Scientist: A glutamate on a loop of the target, a bacterial HIT domain-containing protein, sits right against our antibody Fv. Here are the sequences, numbered sequentially along each chain.

Target: MEGEVKRFELHPRLAADCFVAGHFELSLLLLMNDARYPWFILVPQRADVSEIHQLSGALRQQLMSESAAVSEALAVGFSADKINIAALGNVVPQLHVHHIARFRDDPAWPAPVWGKFPAIHYVDDAQLAVIQRLIAHLPPEMLDRA

Starting design: VH: EVQLQQSGPELVKPGASVKMSCKASGYTFTSYTIHWVKQKPGQGLEWIGYINILIDDLKYNEKFKGKATLTSDKSSSTAYMELSSLTSEDSAVYYCARGLLMTYWGQGTLVTVSA VL: DIVMTQSPATLSVTPGDRVSLSCRASQSIGTNLHWYRQKSHESPRLLIKYVSELQSGIPSRFSGSGSGSDFTLSINSVEPEDVGVYYCQNKKNGTITFGSGTKLEIK

Here is the predicted structure of the unmutated complex.
Amino acid sequence: MEGEVKRFELHPRLAADCFVAGHFELSLLLLMNDARYPWFILVPQRADVSEIHQLSGALRQQLMSESAAVSEALAVGFSADKINIAALGNVVPQLHVHHIARFRDDPAWPAPVWGKFPAIHYVDDAQLAVIQRLIAHLPPEMLDRA
Amino acid sequence: EVQLQQSGPELVKPGASVKMSCKASGYTFTSYTIHWVKQKPGQGLEWIGYINILIDDLKYNEKFKGKATLTSDKSSSTAYMELSSLTSEDSAVYYCARGLLMTYWGQGTLVTVSA
Amino acid sequence: DIVMTQSPATLSVTPGDRVSLSCRASQSIGTNLHWYRQKSHESPRLLIKYVSELQSGIPSRFSGSGSGSDFTLSINSVEPEDVGVYYCQNKKNGTITFGSGTKLEIK
Repeated sequence: MEGEVKRFELHPRLAADCFVAGHFELSLLLLMNDARYPWFILVPQRADVSEIHQLSGALRQQLMSESAAVSEALAVGFSADKINIAALGNVVPQLHVHHIARFRDDPAWPAPVWGKFPAIHYVDDAQLAVIQRLIAHLPPEMLDRA
Repeated sequence: EVQLQQSGPELVKPGASVKMSCKASGYTFTSYTIHWVKQKPGQGLEWIGYINILIDDLKYNEKFKGKATLTSDKSSSTAYMELSSLTSEDSAVYYCARGLLMTYWGQGTLVTVSA
Repeated sequence: DIVMTQSPATLSVTPGDRVSLSCRASQSIGTNLHWYRQKSHESPRLLIKYVSELQSGIPSRFSGSGSGSDFTLSINSVEPEDVGVYYCQNKKNGTITFGSGTKLEIK
């Protein structure tokens, strides 16, 4: 069989639940539509990747670099008490890595955010300010904005 | 310091091919996209395409599909562009540029197609 | 296919003048609009990104504005070193388009 490269496509559930902020060299950067937390997601732009170990060593290093940049931007830009990082693929198998700014007074503290409260959607384009706030704390020119 | 050093001028005949290089230094070559841009003498800038070396993703301006071929060599930190079936319309300066916003540019390679 | 039309094609000015360079997109492009300057015999240089954000090292006399399909680069008080050709650029769906260019000259 001749090698035909399958194109990367963002999973429909992620597209429906998130805003696209842009992309790094490897990953799409998404904002989860839940105004209770500054909650960003990295999705490596590789077809048929569901797990971190399926990425090459170089791609895993790049993913970690992008993850670290997002985490620092959350910590500094949103004054987070903690950053929660998780890859939970039971519903959406496409590899996606959550980065969630947590605060000691946030609604779910100290529990993980899953299964506690229904999402509160952003209104009146409020998500744009959250995205711009993160971008302001990323390394220069690292993100190609949507 | 980030540098993109392009290969020297080329004088070539119509119908031939030319392959030019863009050697990167001062950064991790595989972590940044390389763009290629054409500029005919006295004219504007025309985007040819990019290579995202990290994920092996290529994109061409439709006008340059079949004309330009973009490749890279990770071991030498060098991006390449090959132009095929040259005509006088291909006489131009060709730039490489790094990054999603083309912040760093090479000095250009002059290609002259002459009978 | 997005076409980026710049006007005027050539602008001749006296140092100290305030100038404005126009870039019009054939369709709405949001804020993914950037400005470059190319001096004679040099490579292009990024001046302004995302409509209005000055690139590091660019003098504050440069500014950008606009939205949708109509964009402007302004120079508050032109200096002799500002001569060159100015290009707007858009990126949409991975495809990059440069404008036709405006040549800025000193009288």

How does the design meet that glutamate?

Colleague: That is E25, hydrogen-bonded by VH T33 and VH N52; residues without a VH or VL label belong to the target. Both chains also reach E141, D144 and R145 in the target's tail. These structures and binding effects are all computed, not measured, and may be mistaken.

Scientist: Each step is compared with the baseline, the best design so far. How does VL N32K with VL K91R look for binding?

Colleague: Very poor; predicted binding deteriorates sharply. In the baseline, VL N32 hydrogen-bonds to the backbone of R145, and VL K91 forms a salt bridge with D144. The variant has no reliable placement on the target. A new positive charge near R145 could be unwelcome, but this step can't separate the two mutations.

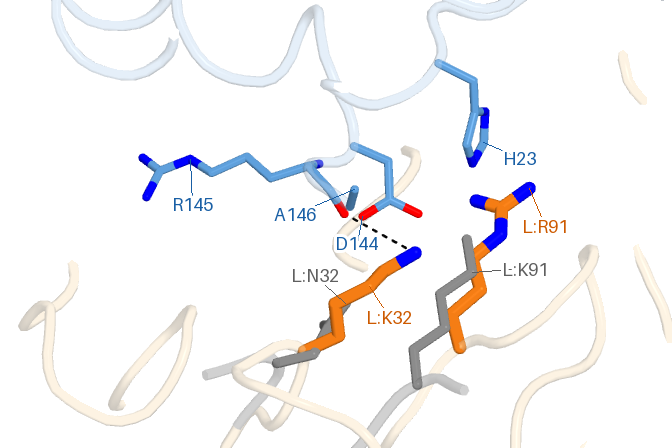
VL N32K and VL K91R near D144 and R145, with old side chains gray, new ones orange and target residues blue. Here and below, any dashes link polar atoms that lie close in one sampled model; the text goes by what most predictions agree on, which may be fewer bonds.

Scientist: Does the variant with VH I55S and VH L100W retain less affinity than the baseline?

Colleague: Yes, it is predicted to retain far less. VH I55 rests against L26 and R46, with a backbone hydrogen bond to R46, while VH L100 lies against E25 and D144. No dependable complex emerges afterward. Serine offers less nonpolar surface and tryptophan needs much more room, so either might be responsible.

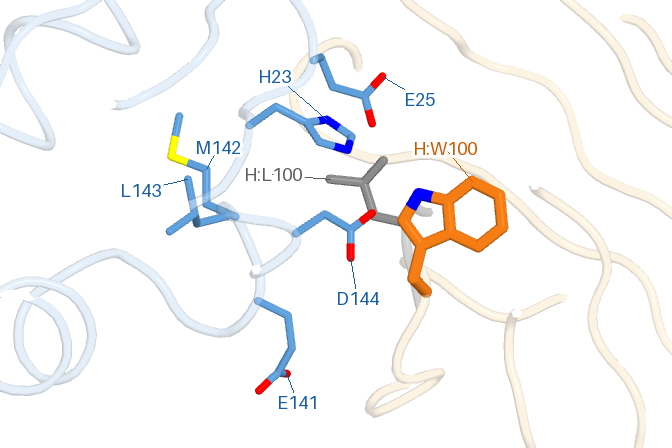
VH L100W with H23, E25, E141 and D144.

Scientist: Does VH L54F with VH L101G lose or gain affinity?

Colleague: It loses a great deal of predicted affinity. VH L54 nestles among E25, L26, L59 and Q62, and VH L101 only grazes E141. The variant's position is too uncertain to read contacts from. The rigid ring may fit badly, or glycine may loosen CDR-H3.

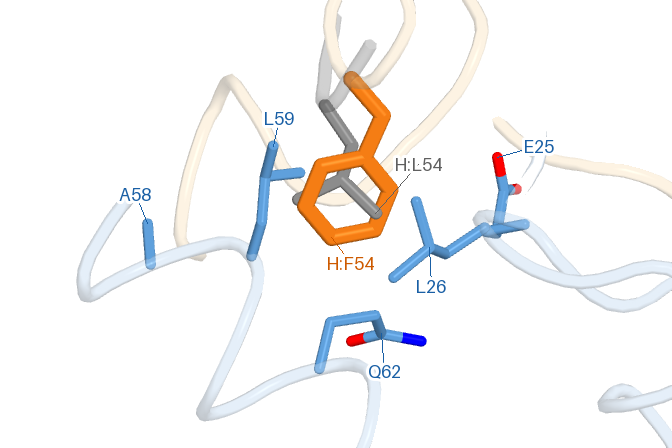
VH L54F among E25, L26, L59 and Q62.

Scientist: Would you classify binding after VL Y50S as increased, decreased or unchanged?

Colleague: Greatly decreased, in the prediction. VL Y50 lies along R145 and hydrogen-bonds to its backbone, whereas the serine variant finds no convincing way to sit. Serine keeps a hydroxyl, so I infer that the ring's reach and broad surface matter.

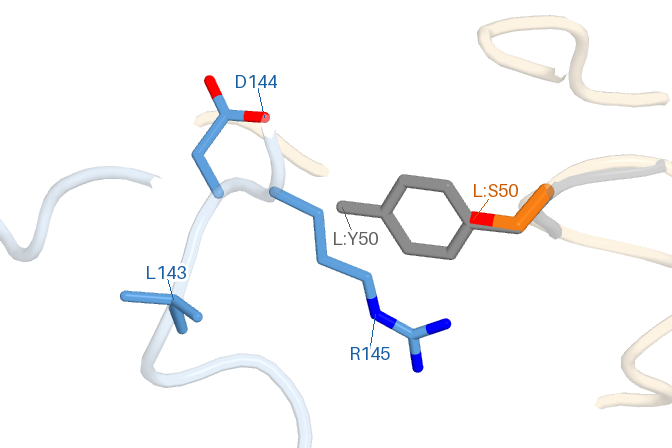
VL Y50S near L143, D144 and R145, with the variant laid onto the earlier design's pose.

Scientist: Does VH L54G make the association less stable?

Colleague: Yes, the modelled association becomes much less stable, with no trustworthy arrangement of the partners. Glycine removes the side chain that meets L26 and L59 and makes the loop more flexible. Leucine seems to suit this partly hydrophobic patch, since neither replacement has fared well, although only glycine is tested alone.

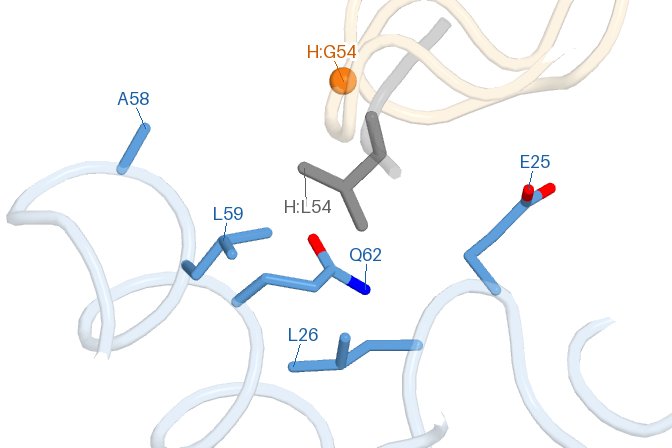
VH L54G beside E25, L26, L59 and Q62.

Scientist: What is the outlook for VH T33G together with VL Y50L?

Colleague: Bleak; computed binding falls steeply. VH T33 holds E25 through both backbone and side chain, and glycine has no hydroxyl to offer. Leucine at VL 50 likewise can't make tyrosine's hydrogen bond to R145. Both losses are plausible causes, but the variant can't be placed with confidence, and their shares are unknown.

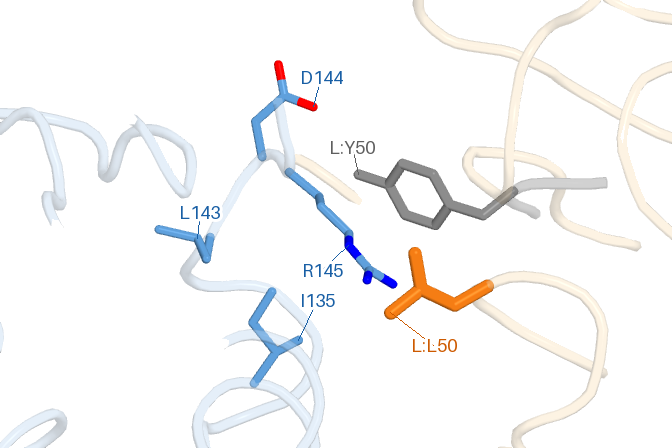
VL Y50L near L143, D144 and R145.

Scientist: Does the VH Y32N variant retain less affinity?

Colleague: No, it is predicted to hold more, and it becomes the baseline. The tyrosine only brushes E25, whereas the asparagine's backbone hydrogen-bonds to it, and VH S31 gains a bond to E25 too. Two backbone contacts go: VH N52 with E25, and VL N32 with R145. Because the new bond at VH 32 comes from the main chain, the smaller residue probably helps by letting CDR-H1 settle around the carboxylate.

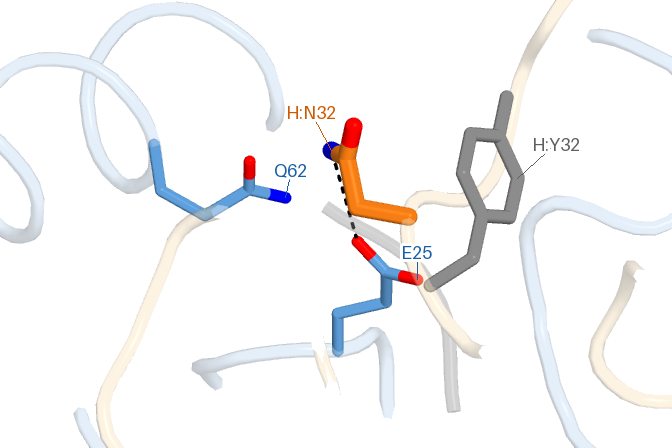
VH Y32N near E25 and Q62.

Scientist: Is affinity lost or gained with VH S31R plus VH T33A?

Colleague: Lost, by a wide predicted margin. Both original residues hydrogen-bond to E25, and the variant has no well-defined binding position. Arginine might seem a natural partner for glutamate, but its bulk may crowd the loop, while alanine lacks threonine's hydroxyl. I can't assign the loss to either alone.

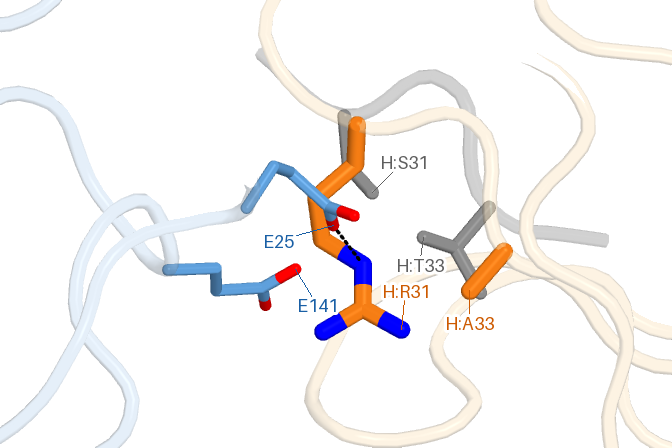
VH S31R and VH T33A with E25 and E141.

Scientist: How would you classify the effect of VH N32Y with VH T33S?

Colleague: Predicted binding is strongly decreased. The restored tyrosine gives up the backbone bond to E25, VH S31 loses its bond too, and VH L101 leaves E141, although VH N52 regains the E25 backbone. That largely undoes the earlier rearrangement. Serine keeps both of threonine's hydrogen bonds, so any cost of losing the methyl group isn't evident in the contacts.

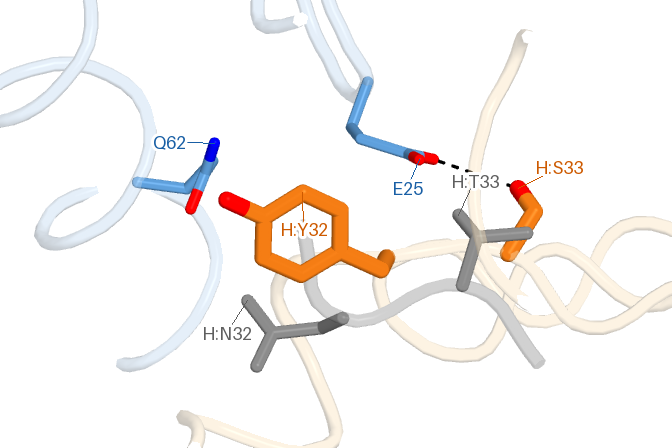
VH T33S and VH N32Y near E25 and Q62.

Scientist: Do VH F29S and VH S31G together destabilize the association?

Colleague: No, it is computed to become more stable, and both carry forward. VH F29 has no lasting target contact, while serine lightly touches P139, P140 and M142. Glycine at VH 31 gives up the hydrogen bond to E25, but VH L100 gains contact with that residue. Smaller side chains may let CDR-H1 fit more closely, though these modest changes don't fully explain the gain or say which mutation supplies it.

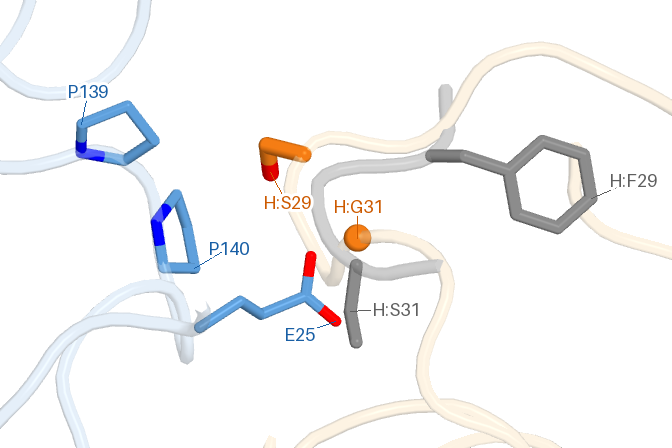
VH F29S and VH S31G with E25, P139 and P140.

Scientist: How does binding look with VH T33M and VH D56K?

Colleague: Poor; it is expected to weaken, so the baseline stays. Methionine merely skims E25, where threonine makes two hydrogen bonds. VH 56 makes no sustained contact as either residue. VH L54 picks up A58 and Q61, and VH D57 forms a salt bridge with R46, without making up the difference. The lost hold on E25 is the likelier cause, though the charge reversal could contribute.

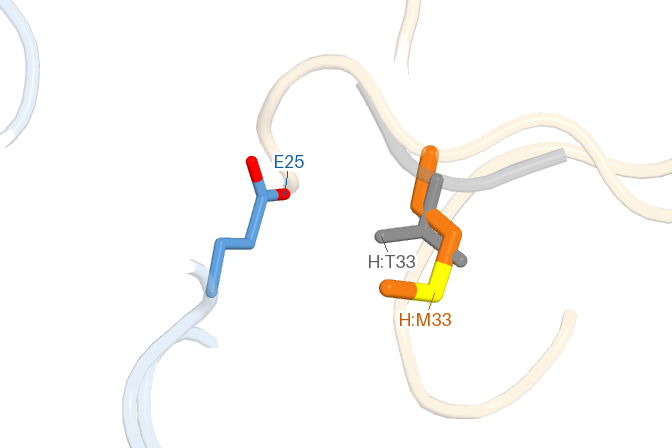
VH T33M beside E25.

Scientist: Does the variant with VL N32Q and VL K91R keep less affinity than the baseline?

Colleague: No, it keeps more in the prediction, and becomes the new baseline. VL N32 by now has only glancing contact with D144 and R145. Glutamine, one carbon longer, hydrogen-bonds to D144 and the R145 backbone. Arginine at VL 91 preserves the salt bridge to D144. Elsewhere, VH D57 pairs with R46, and VH L100 meets H23 and F24.

VL K91R also appears in the first step, so that loss doesn't rule out arginine. A neutral amide may suit VL 32 better than lysine, though VH has also changed in between.

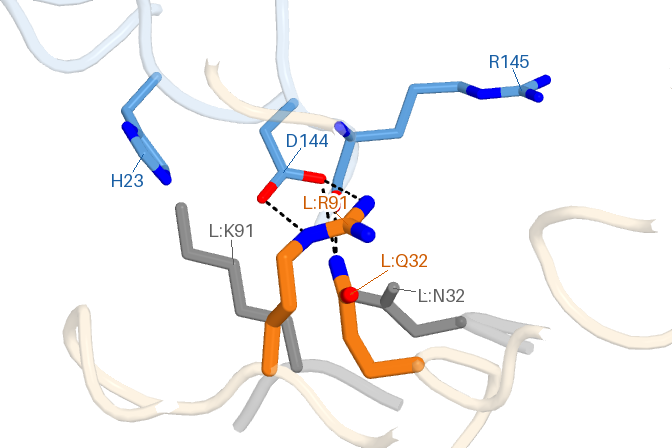
VL N32Q and VL K91R with H23, D144 and R145.

Scientist: Does VH L58I gain or lose affinity?

Colleague: Neither; predicted affinity is about the same, and the baseline keeps leucine. It has only a faint contact with E2, and isoleucine has no persistent one. A conservative swap at the rim apparently has little to disturb.

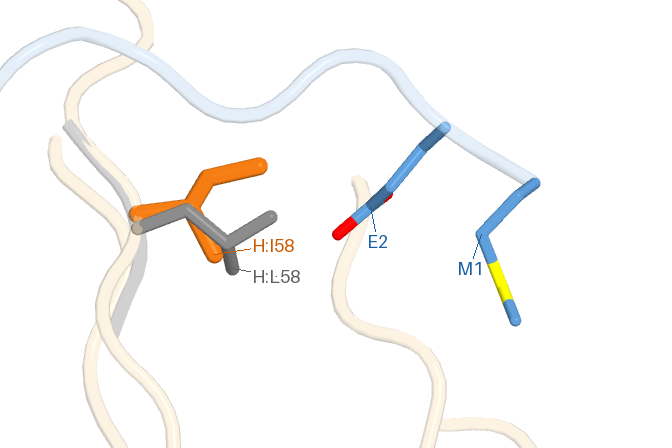
VH L58I near M1 and E2.

Scientist: Is binding increased, decreased or unchanged by VL R91Y?

Colleague: Decreased, as modelled, so arginine stays. Its salt bridge to D144 gives way to tyrosine's marginal contact with H23 and D144. VH L100 also loses H23 and F24, and VH T103 lies less closely against E141. This single mutation suggests that a positive charge opposite D144 helps seat the neighboring CDR-H3 as well.

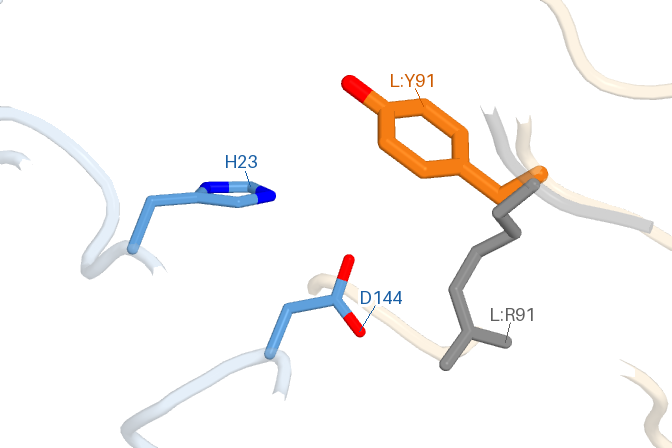
VL R91Y near H23 and D144.

Scientist: Which design comes out best overall?

Colleague: The one carrying VH F29S, VH S31G and VH Y32N with VL N32Q and VL K91R. It is predicted to bind far better than the start, with a confidently modelled interface.

Final design: VH: EVQLQQSGPELVKPGASVKMSCKASGYTSTGNTIHWVKQKPGQGLEWIGYINILIDDLKYNEKFKGKATLTSDKSSSTAYMELSSLTSEDSAVYYCARGLLMTYWGQGTLVTVSA VL: DIVMTQSPATLSVTPGDRVSLSCRASQSIGTQLHWYRQKSHESPRLLIKYVSELQSGIPSRFSGSGSGSDFTLSINSVEPEDVGVYYCQNRKNGTITFGSGTKLEIK

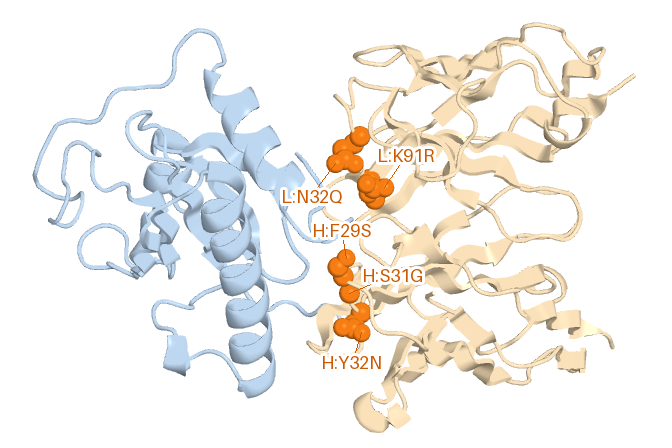
The whole final complex, with the target pale blue, the binder pale orange and side chains that differ from the start as orange spheres.

Scientist: What does this target want from a binder?

Colleague: The predictions favor compact polar groups around E25: the backbone of VH N32, plus VH T33 and VH N52. Small residues at VH 29 and VH 31 are favored as a pair, with VH S29 finally reaching P139 and P140. Aliphatic side chains suit the nonpolar patches, with VH I55 covering L26 and L59 in the final model and VH L100 meeting H23 and F24. VH L54 is worth keeping too, although VH I55 ends up making those contacts.

Along the tail, the predictions favor a positive residue at VL 91 for D144, glutamine at VL 32, and tyrosine at VL 50 against R145. VL E53 and VH D57 supply acidic partners for R145 and R46, while VH T103 and VL Q55 hydrogen-bond to E141.

They argue against stripping the side chain from VH 54, shrinking VL Y50, restoring tyrosine at VH 32 or replacing the charge at VL 91 with a ring. Every variant that replaces VH T33 also fares worse, though always alongside another mutation, so threonine is the safer choice there.